# Mutating a minibinder against an Actinomycetes peptidoglycan-binding protein

The target is a peptidoglycan-binding protein from Actinomycetes.

Target sequence: MAATPAHAAYGPCNTTVHRTDGLAVDNYYVVPARTGNGLSCYMQYQTGSENAVEALQKAILRCYGETYAAQRIRDTGGADGSYGNGTVEAVRWLQANRLGVSADGVYGPATRQAMRWPDYWRDPRNGDIEFISCYNPPF

Starting binder: QPPATPEEAAEARRRIADQARAILERKGYGQGLVSPEERDRELDRRARHHAKQLLRRNPRYAPHFQ

Folding the sequences together gives this model.
């Protein structure tokens, strides 16, 4: 089996960034990222910064909350920022059953692009933050 | 200024959503989804929400969009 080397040009996710979908500057997604390398980063068993892993776990809980994947995360500590066995199982299950990508339990650009992410809206009138829905943005 | 009628509000949302959908489609919104039907629904859903957000801030239309 040949590994998919698309991840060779990037390292582990070590932060998060806010990204928009281009329609309104007040909508944003919180997305795992790597300093100096944009959204091209990976996470896998015991790999990924606490905040990057937490962002992925929260996205699974919020956008796939009815699935076995979300239950595995809940059963192994919730969005705790640790890419443990529960998170590996959750990602692998989503890859196979919802995302149509290689089911290796490894978060990377293909998984990011296939996922829905929580969209938040900051009301410009008062600054309040509202969870809107889950969408598949073009990043 | 008097509030928009329900018909005017629906038309305004449709018009803004159509414009937003075209932009989202050009940017590749929904392209990660497994099926064309899911992508179509996603584009429409996001576009209609954008239109709602804009119209909620306009006093003429706001009563129609909570």
């Amino acid at each position: 089996m040949a590994a998919t080397p698309a991840h060779a040009a990037y390292g582990p996710c070590n932060t998060t960034v806010h990204r928009t979908d281009g329609l309104a500057v007040d909508n944003y997604y919180v997305v795992p990222a790597r300093t100096g390398n944009g959204l091209s980063c990976y996470m896998q068993y015991q790999t990924g910064s606490e905040n990057a892993v937490e962002a992925l776990q929260k996205a699974i809980l919020r956008c796939y909350g009815e699935t076995y994947a979300a239950q595995r995360i809940r059963d192994t500590g919730g969005a705790d920022g640790s890419y443990g066995n529960g998170t590996v199982e959750a990602v692998r299950w989503l890859q196979a059953n919802r995302l149509g990508v290689s089911a290796d339990g490894v978060y990377g650009p293909a998984t990011r692009q296939a996922m829905r992410w929580p969209d938040y809206w900051r009301d410009p009138r008062n600054g309040d933050i509202e969870f809107i829905s889950c969408y598949n943005p073009p990043f | 200024q008097p509030p928009a009628t329900p018909e005017e509000a629906a038309e305004a949302r449709r018009r803004i959503a159509d414009q937003a959908r075209a932009i989202l489609e050009r940017k590749g919104y929904g392209q990660g989804l497994v099926s064309p039907e899911e992508r179509d629904r996603e584009l429409d859903r996001r576009a209609r929400h954008h239109a709602k957000q804009l119209l909620r801030r306009n006093p003429r239309y706001a009563p129609h969009f909570q």

Every structure and binding effect described here is a computational prediction, not a measurement.

## Design 1: R57->M

Binder R57, on helix 2, only grazes target D26 and P124. The predicted result of R57->M is a gain in binding over the starting design, so it becomes the incumbent. M57 settles against target W121, P124 and R125. A flexible, uncharged side chain probably suits the two rings better and avoids putting positive charge beside an arginine.

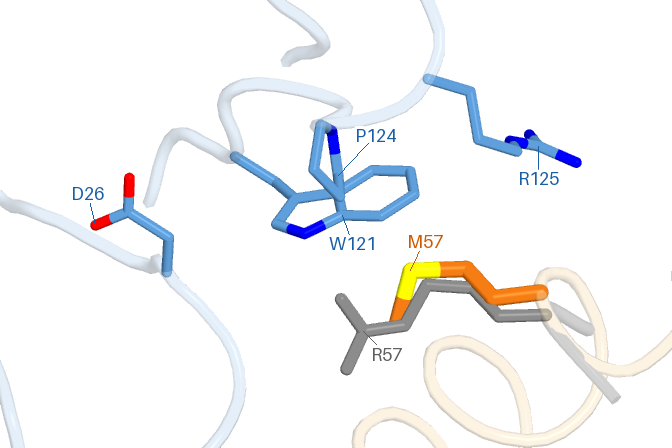
R57->M with target D26, W121, P124 and R125, showing the old side chain in gray, the new one in orange and target residues in blue. In every panel, a dashed line is a polar contact in that particular model; the text goes by what most predictions agree on, which may be fewer bonds.

## Design 2: R46->T

Binder R46, on helix 2, forms salt bridges with target D21 and D119 and lies against Y135. The R46->T variant is predicted to bind far worse than the incumbent. T46 hydrogen-bonds to target Y135, but the binder docks differently. Short, neutral threonine cannot replace the salt bridges, which likely anchor the original orientation.

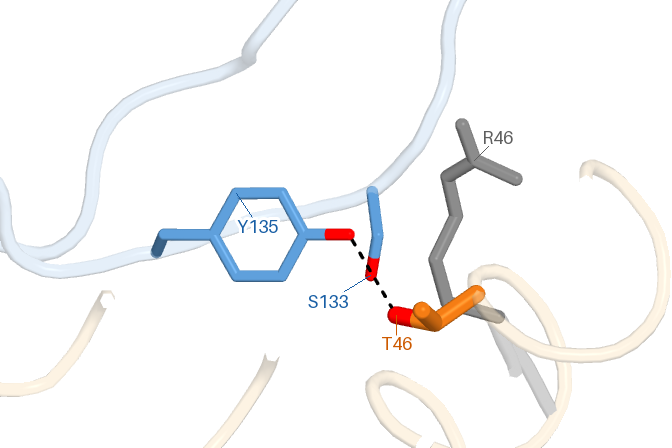
R46->T with target S133 and Y135, the old binder laid onto the new pose.

## Design 3: E42->Q/R46->H

Binder E42, on helix 2, pairs with target R116, touches Y135 and hydrogen-bonds to the N136 backbone, while binder R46 bridges target D21 and D119. In the prediction, the double mutant falls far short of the incumbent. No reliable binding mode emerges. Losing both charges is a plausible cause, though their shares cannot be separated.

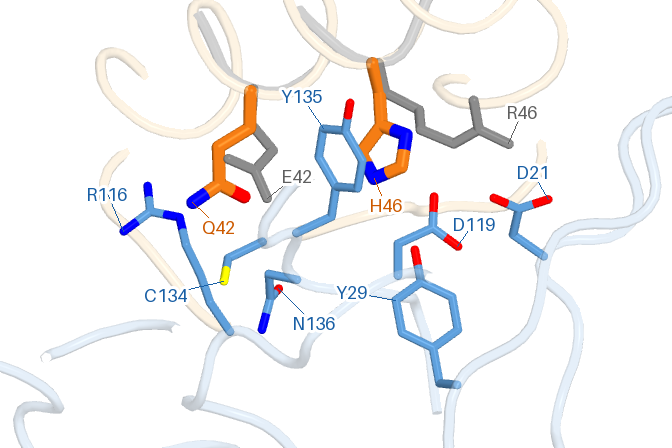
E42->Q/R46->H laid onto the earlier pose, with target D21, R116, D119, Y135 and N136.

## Design 4: G30->N

G30, in the binder's loop, shares a backbone-to-backbone hydrogen bond with target N136. G30->N renders the binder much less potent in the model. The bond survives, and binder L24 gains contact with target D21, so the contacts do not explain the loss. Perhaps the loop needs a backbone shape that glycine adopts more easily.

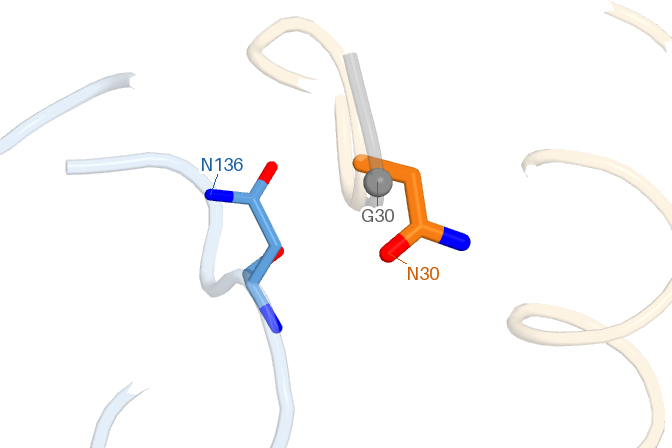
G30->N with target N136.

## Design 5: L33->Y

Binder loop residue L33 rests against target R116 and N136. For predicted binding, L33->Y is detrimental. Y33 keeps both partners and adds a hydrogen bond to the target N136 backbone. However, binder Y29 loses its hydrogen bond to target Y29 and its contact with P138, and binder E42 comes off target Y135. The larger ring seems to unsettle its neighbors.

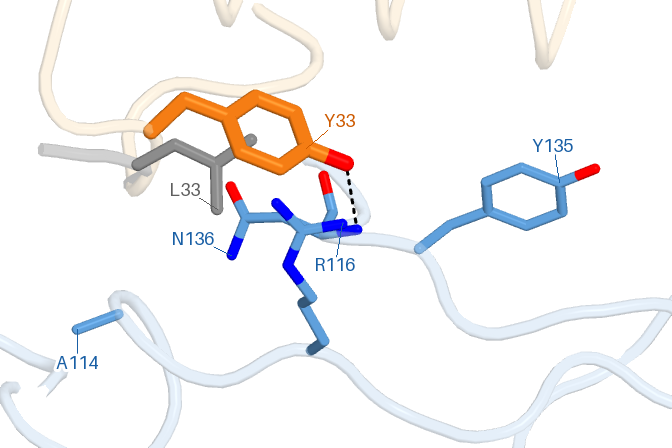
L33->Y with target A114, R116, Y135 and N136.

## Design 6: L33->A

The same leucine, lying on target R116 and N136, now becomes alanine. With L33->A applied, binding is expected to be sharply reduced. A33 only brushes target N136, binder Y29 again loses its hydrogen bond, and binder E42 leaves target Y135. A methyl group is probably too small to support this part of the interface.

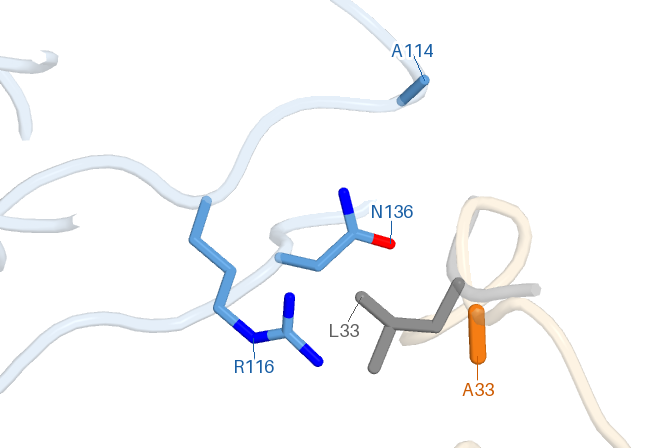
L33->A with target A114, R116 and N136.

## Design 7: L33->A/L54->A

Binder L33 contacts target R116 and N136, whereas binder L54, on helix 2, has no consistent target partner. The computed result of making both alanine is a large loss relative to the incumbent. Neither alanine keeps steady contact with the target. L33->A is very costly alone, so this says little about position 54.

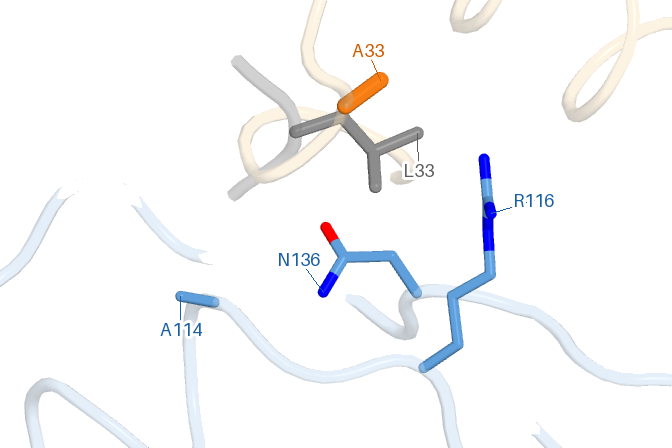
L33->A in the double mutant, with target A114, R116 and N136.

## Design 8: H50->M

Binder H50, on helix 2, leans on target L23. The H50->M variant is modelled as binding far worse, and it cannot be placed on the target with confidence. Methionine would seem a reasonable partner for leucine, so histidine's flat shape or polarity may matter, but there are no new contacts to check that against.

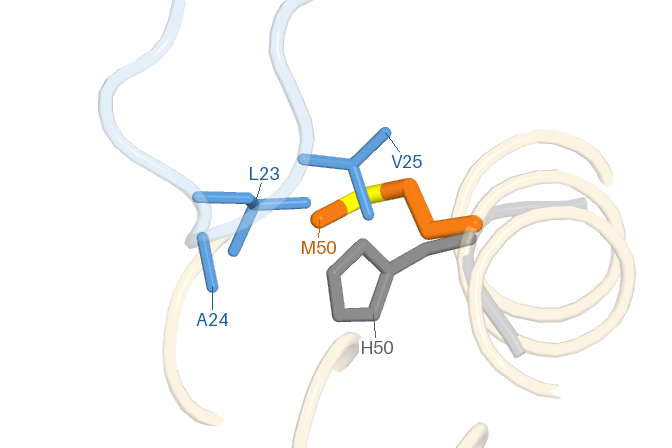
H50->M laid onto the earlier pose, with target L23, A24 and V25.

## Design 9: R56->E

Binder R56, on helix 2, touches target W121 and forms a salt bridge with E130. It also makes a backbone hydrogen bond to target R125, despite their like charges. The binder with R56->E is predicted to underperform the incumbent badly. Its placement is uncertain. Repulsion from target E130 probably outweighs any attraction to R125.

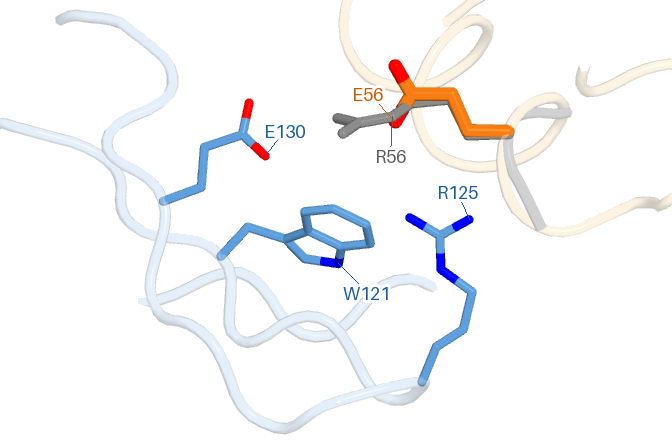
R56->E laid onto the earlier pose, with target W121, R125 and E130.

## Design 10: R46->E/Q53->L

Binder R46 pairs with target D21 and D119. Further along helix 2, Q53 hydrogen-bonds to target N27 and touches W121. Together, the mutations make predicted binding far weaker, with no dependable docking arrangement. A glutamate facing two aspartates is the likely problem, consistent with R46->T, although Q53->L is not tested alone.

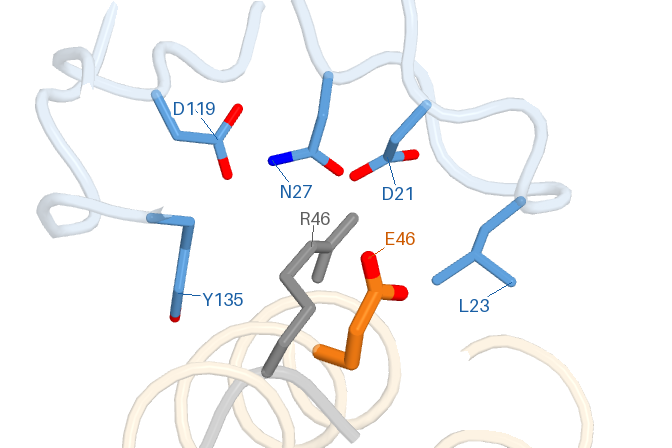
R46->E laid onto the earlier pose, with target D21, L23, N27, D119 and Y135.

## Design 11: E42->Y

Binder E42 has a salt bridge to target R116 and contacts with Y135 and N136. E42->Y is strongly detrimental to computed binding. Y42 still engages target Y135 and N136, including the backbone hydrogen bond, but the salt bridge is gone. Binder K27, Y29 and R45 also lose interactions. Aromatic packing apparently cannot substitute for negative charge here.

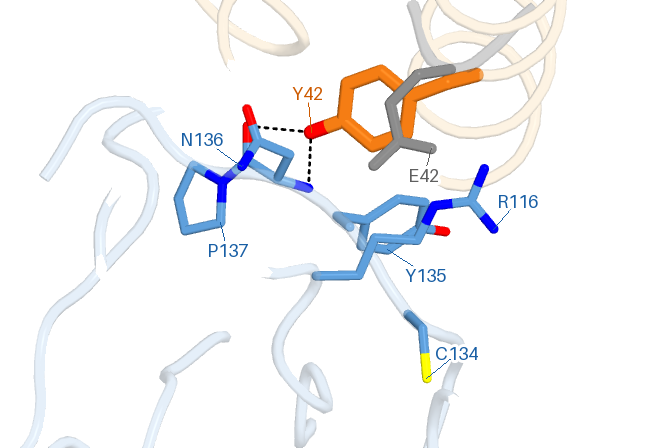
E42->Y with target R116, C134, Y135, N136 and P137.

## Design 12: E42->D/Q53->H

Binder E42 pairs with target R116, and binder Q53 engages target N27 and W121. With both mutations applied, binding is expected to be enhanced, and they join M57 in the incumbent.

D42 keeps the salt bridge and the contact with target Y135. H53 gives up the hydrogen bond to target N27 but lies against both W121 and I132, and binder R56 gains packing with target R125. The shorter acid may fit better, or the imidazole ring may cover the hydrophobic patch better. Neither mutation is isolated, so the credit goes to the pair.

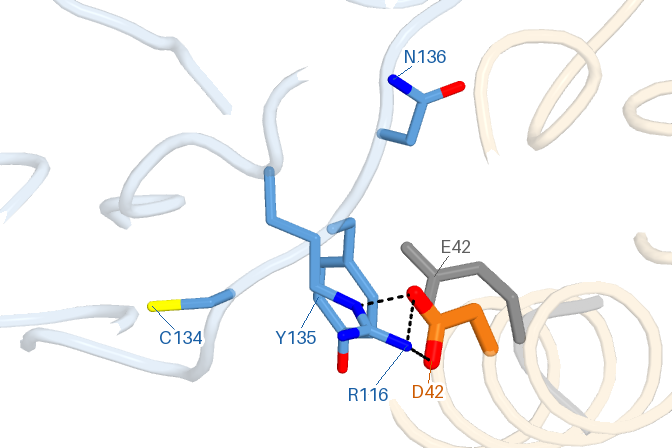
E42->D with target R116, C134, Y135 and N136.

## Design 13: L33->V

Binder L33 still sits against target R116 and N136. The binder with L33->V underperforms the incumbent in the prediction. V33 touches the same residues, so the contacts offer no explanation. Taken with tyrosine and alanine, the result suggests that the site favors leucine's particular reach and shape.

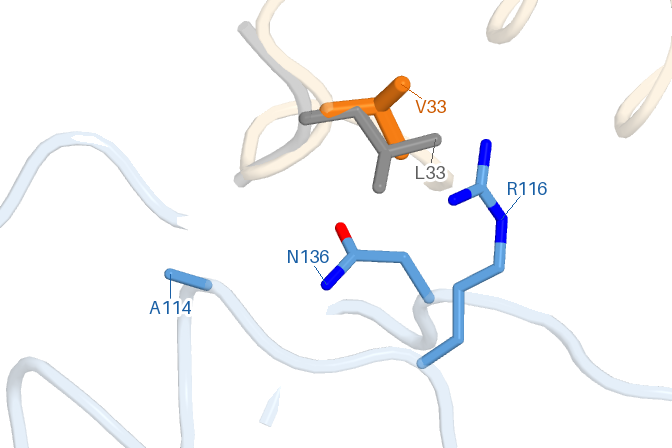
L33->V with target A114, R116 and N136.

## Design 14: Y29->M

Y29, in the binder's loop, contacts target D21, Y135, P137 and P138 and hydrogen-bonds to the target's own Y29. Y29->M renders the binder more potent in the model and is carried forward. M29 retains target D21, Y135 and P138 while giving up P137 and the hydrogen bond. Binder K27 now reaches target P138, and binder D42 adds packing against target R116. A flexible side chain may let the surrounding residues settle closer.

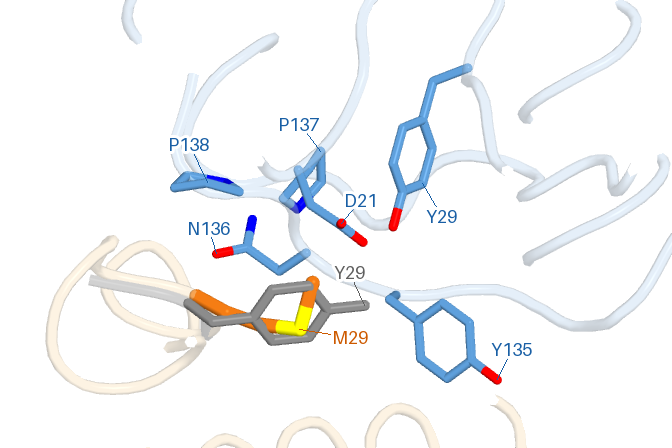
Y29->M with target D21, Y29, Y135, N136, P137 and P138.

## Design 15: D42->R

Binder D42 pairs with target R116, touches Y135 and hydrogen-bonds to the N136 backbone. D42->R is severely detrimental to predicted binding, and no trustworthy complex results. The mutation likely turns attraction to target R116 into repulsion, which fits the preference for an acid seen throughout at this position.

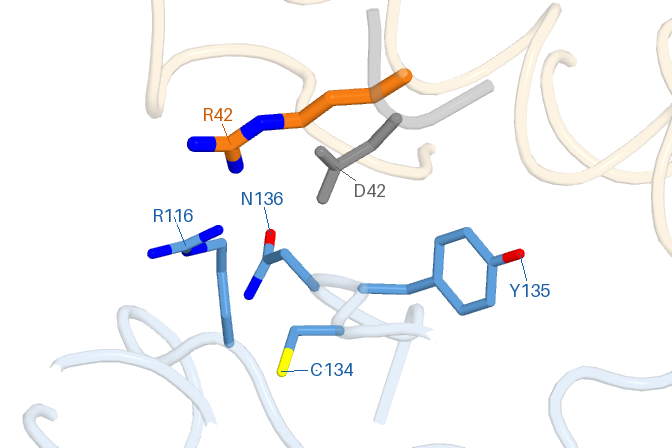
D42->R with target R116, C134, Y135 and N136.

## Design 16: L24->Q

Binder L24, on helix 1, touches target D21 and L23. With L24->Q applied, predicted binding is roughly maintained, and the incumbent keeps its leucine. Q24 still contacts target L23. Binder K27 loses target G22 and P138, while binder M29 trades target P138 for N136. This region appears to tolerate some rearrangement.

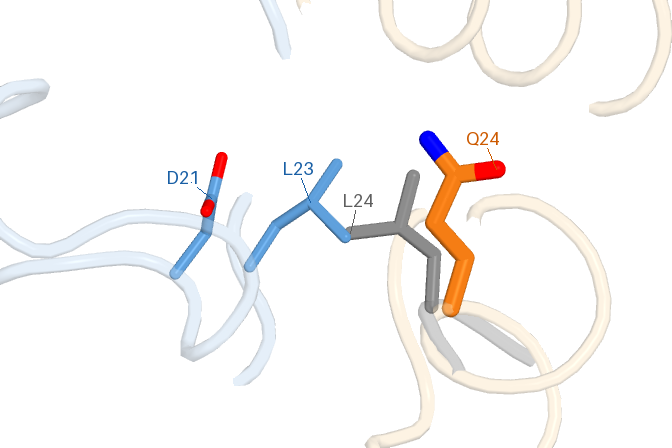
L24->Q with target D21 and L23.

## The final design and what the target wants

The best overall is design 14, carrying Y29->M/E42->D/Q53->H/R57->M. It is predicted to bind far better than the start, with a confidently modelled interface.

Final binder: QPPATPEEAAEARRRIADQARAILERKGMGQGLVSPEERDRDLDRRARHHAKHLLRMNPRYAPHFQ

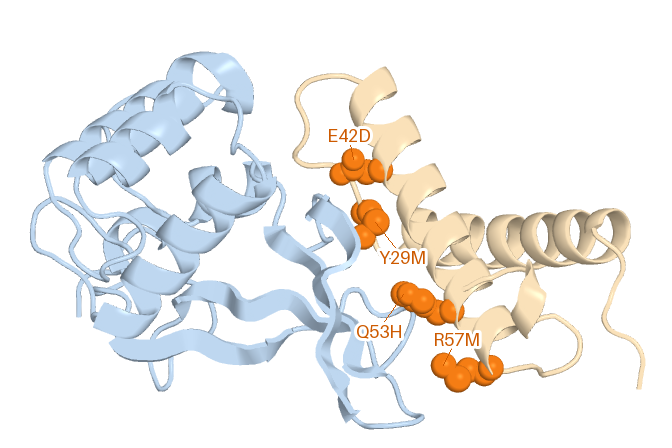
The final complex, with the target in pale blue, the binder in pale orange and the side chains that differ from the start as orange spheres.

The predictions favor complementary charges along binder helix 2: an acid at 42 for target R116, arginine at 46 for target D21 and D119, and arginine at 56 for target E130. On the same helix, they favor histidine at 50 against target L23 and methionine at 57 against target W121 and P124. Binder H53, beside target W121 and I132, is supported only together with binder D42.

In the binder's loop, which meets target Y135 through P138, they favor flexible methionine at 29, glycine at 30 and leucine at 33. Binder position 24 accepts either leucine or glutamine.

They argue against removing or reversing the paired charges, replacing G30 or H50, and making L33 larger or smaller. An extra hydrogen bond is no guarantee either: binder Y33 adds one and predicted binding falls, while binder M29 gives one up and it rises.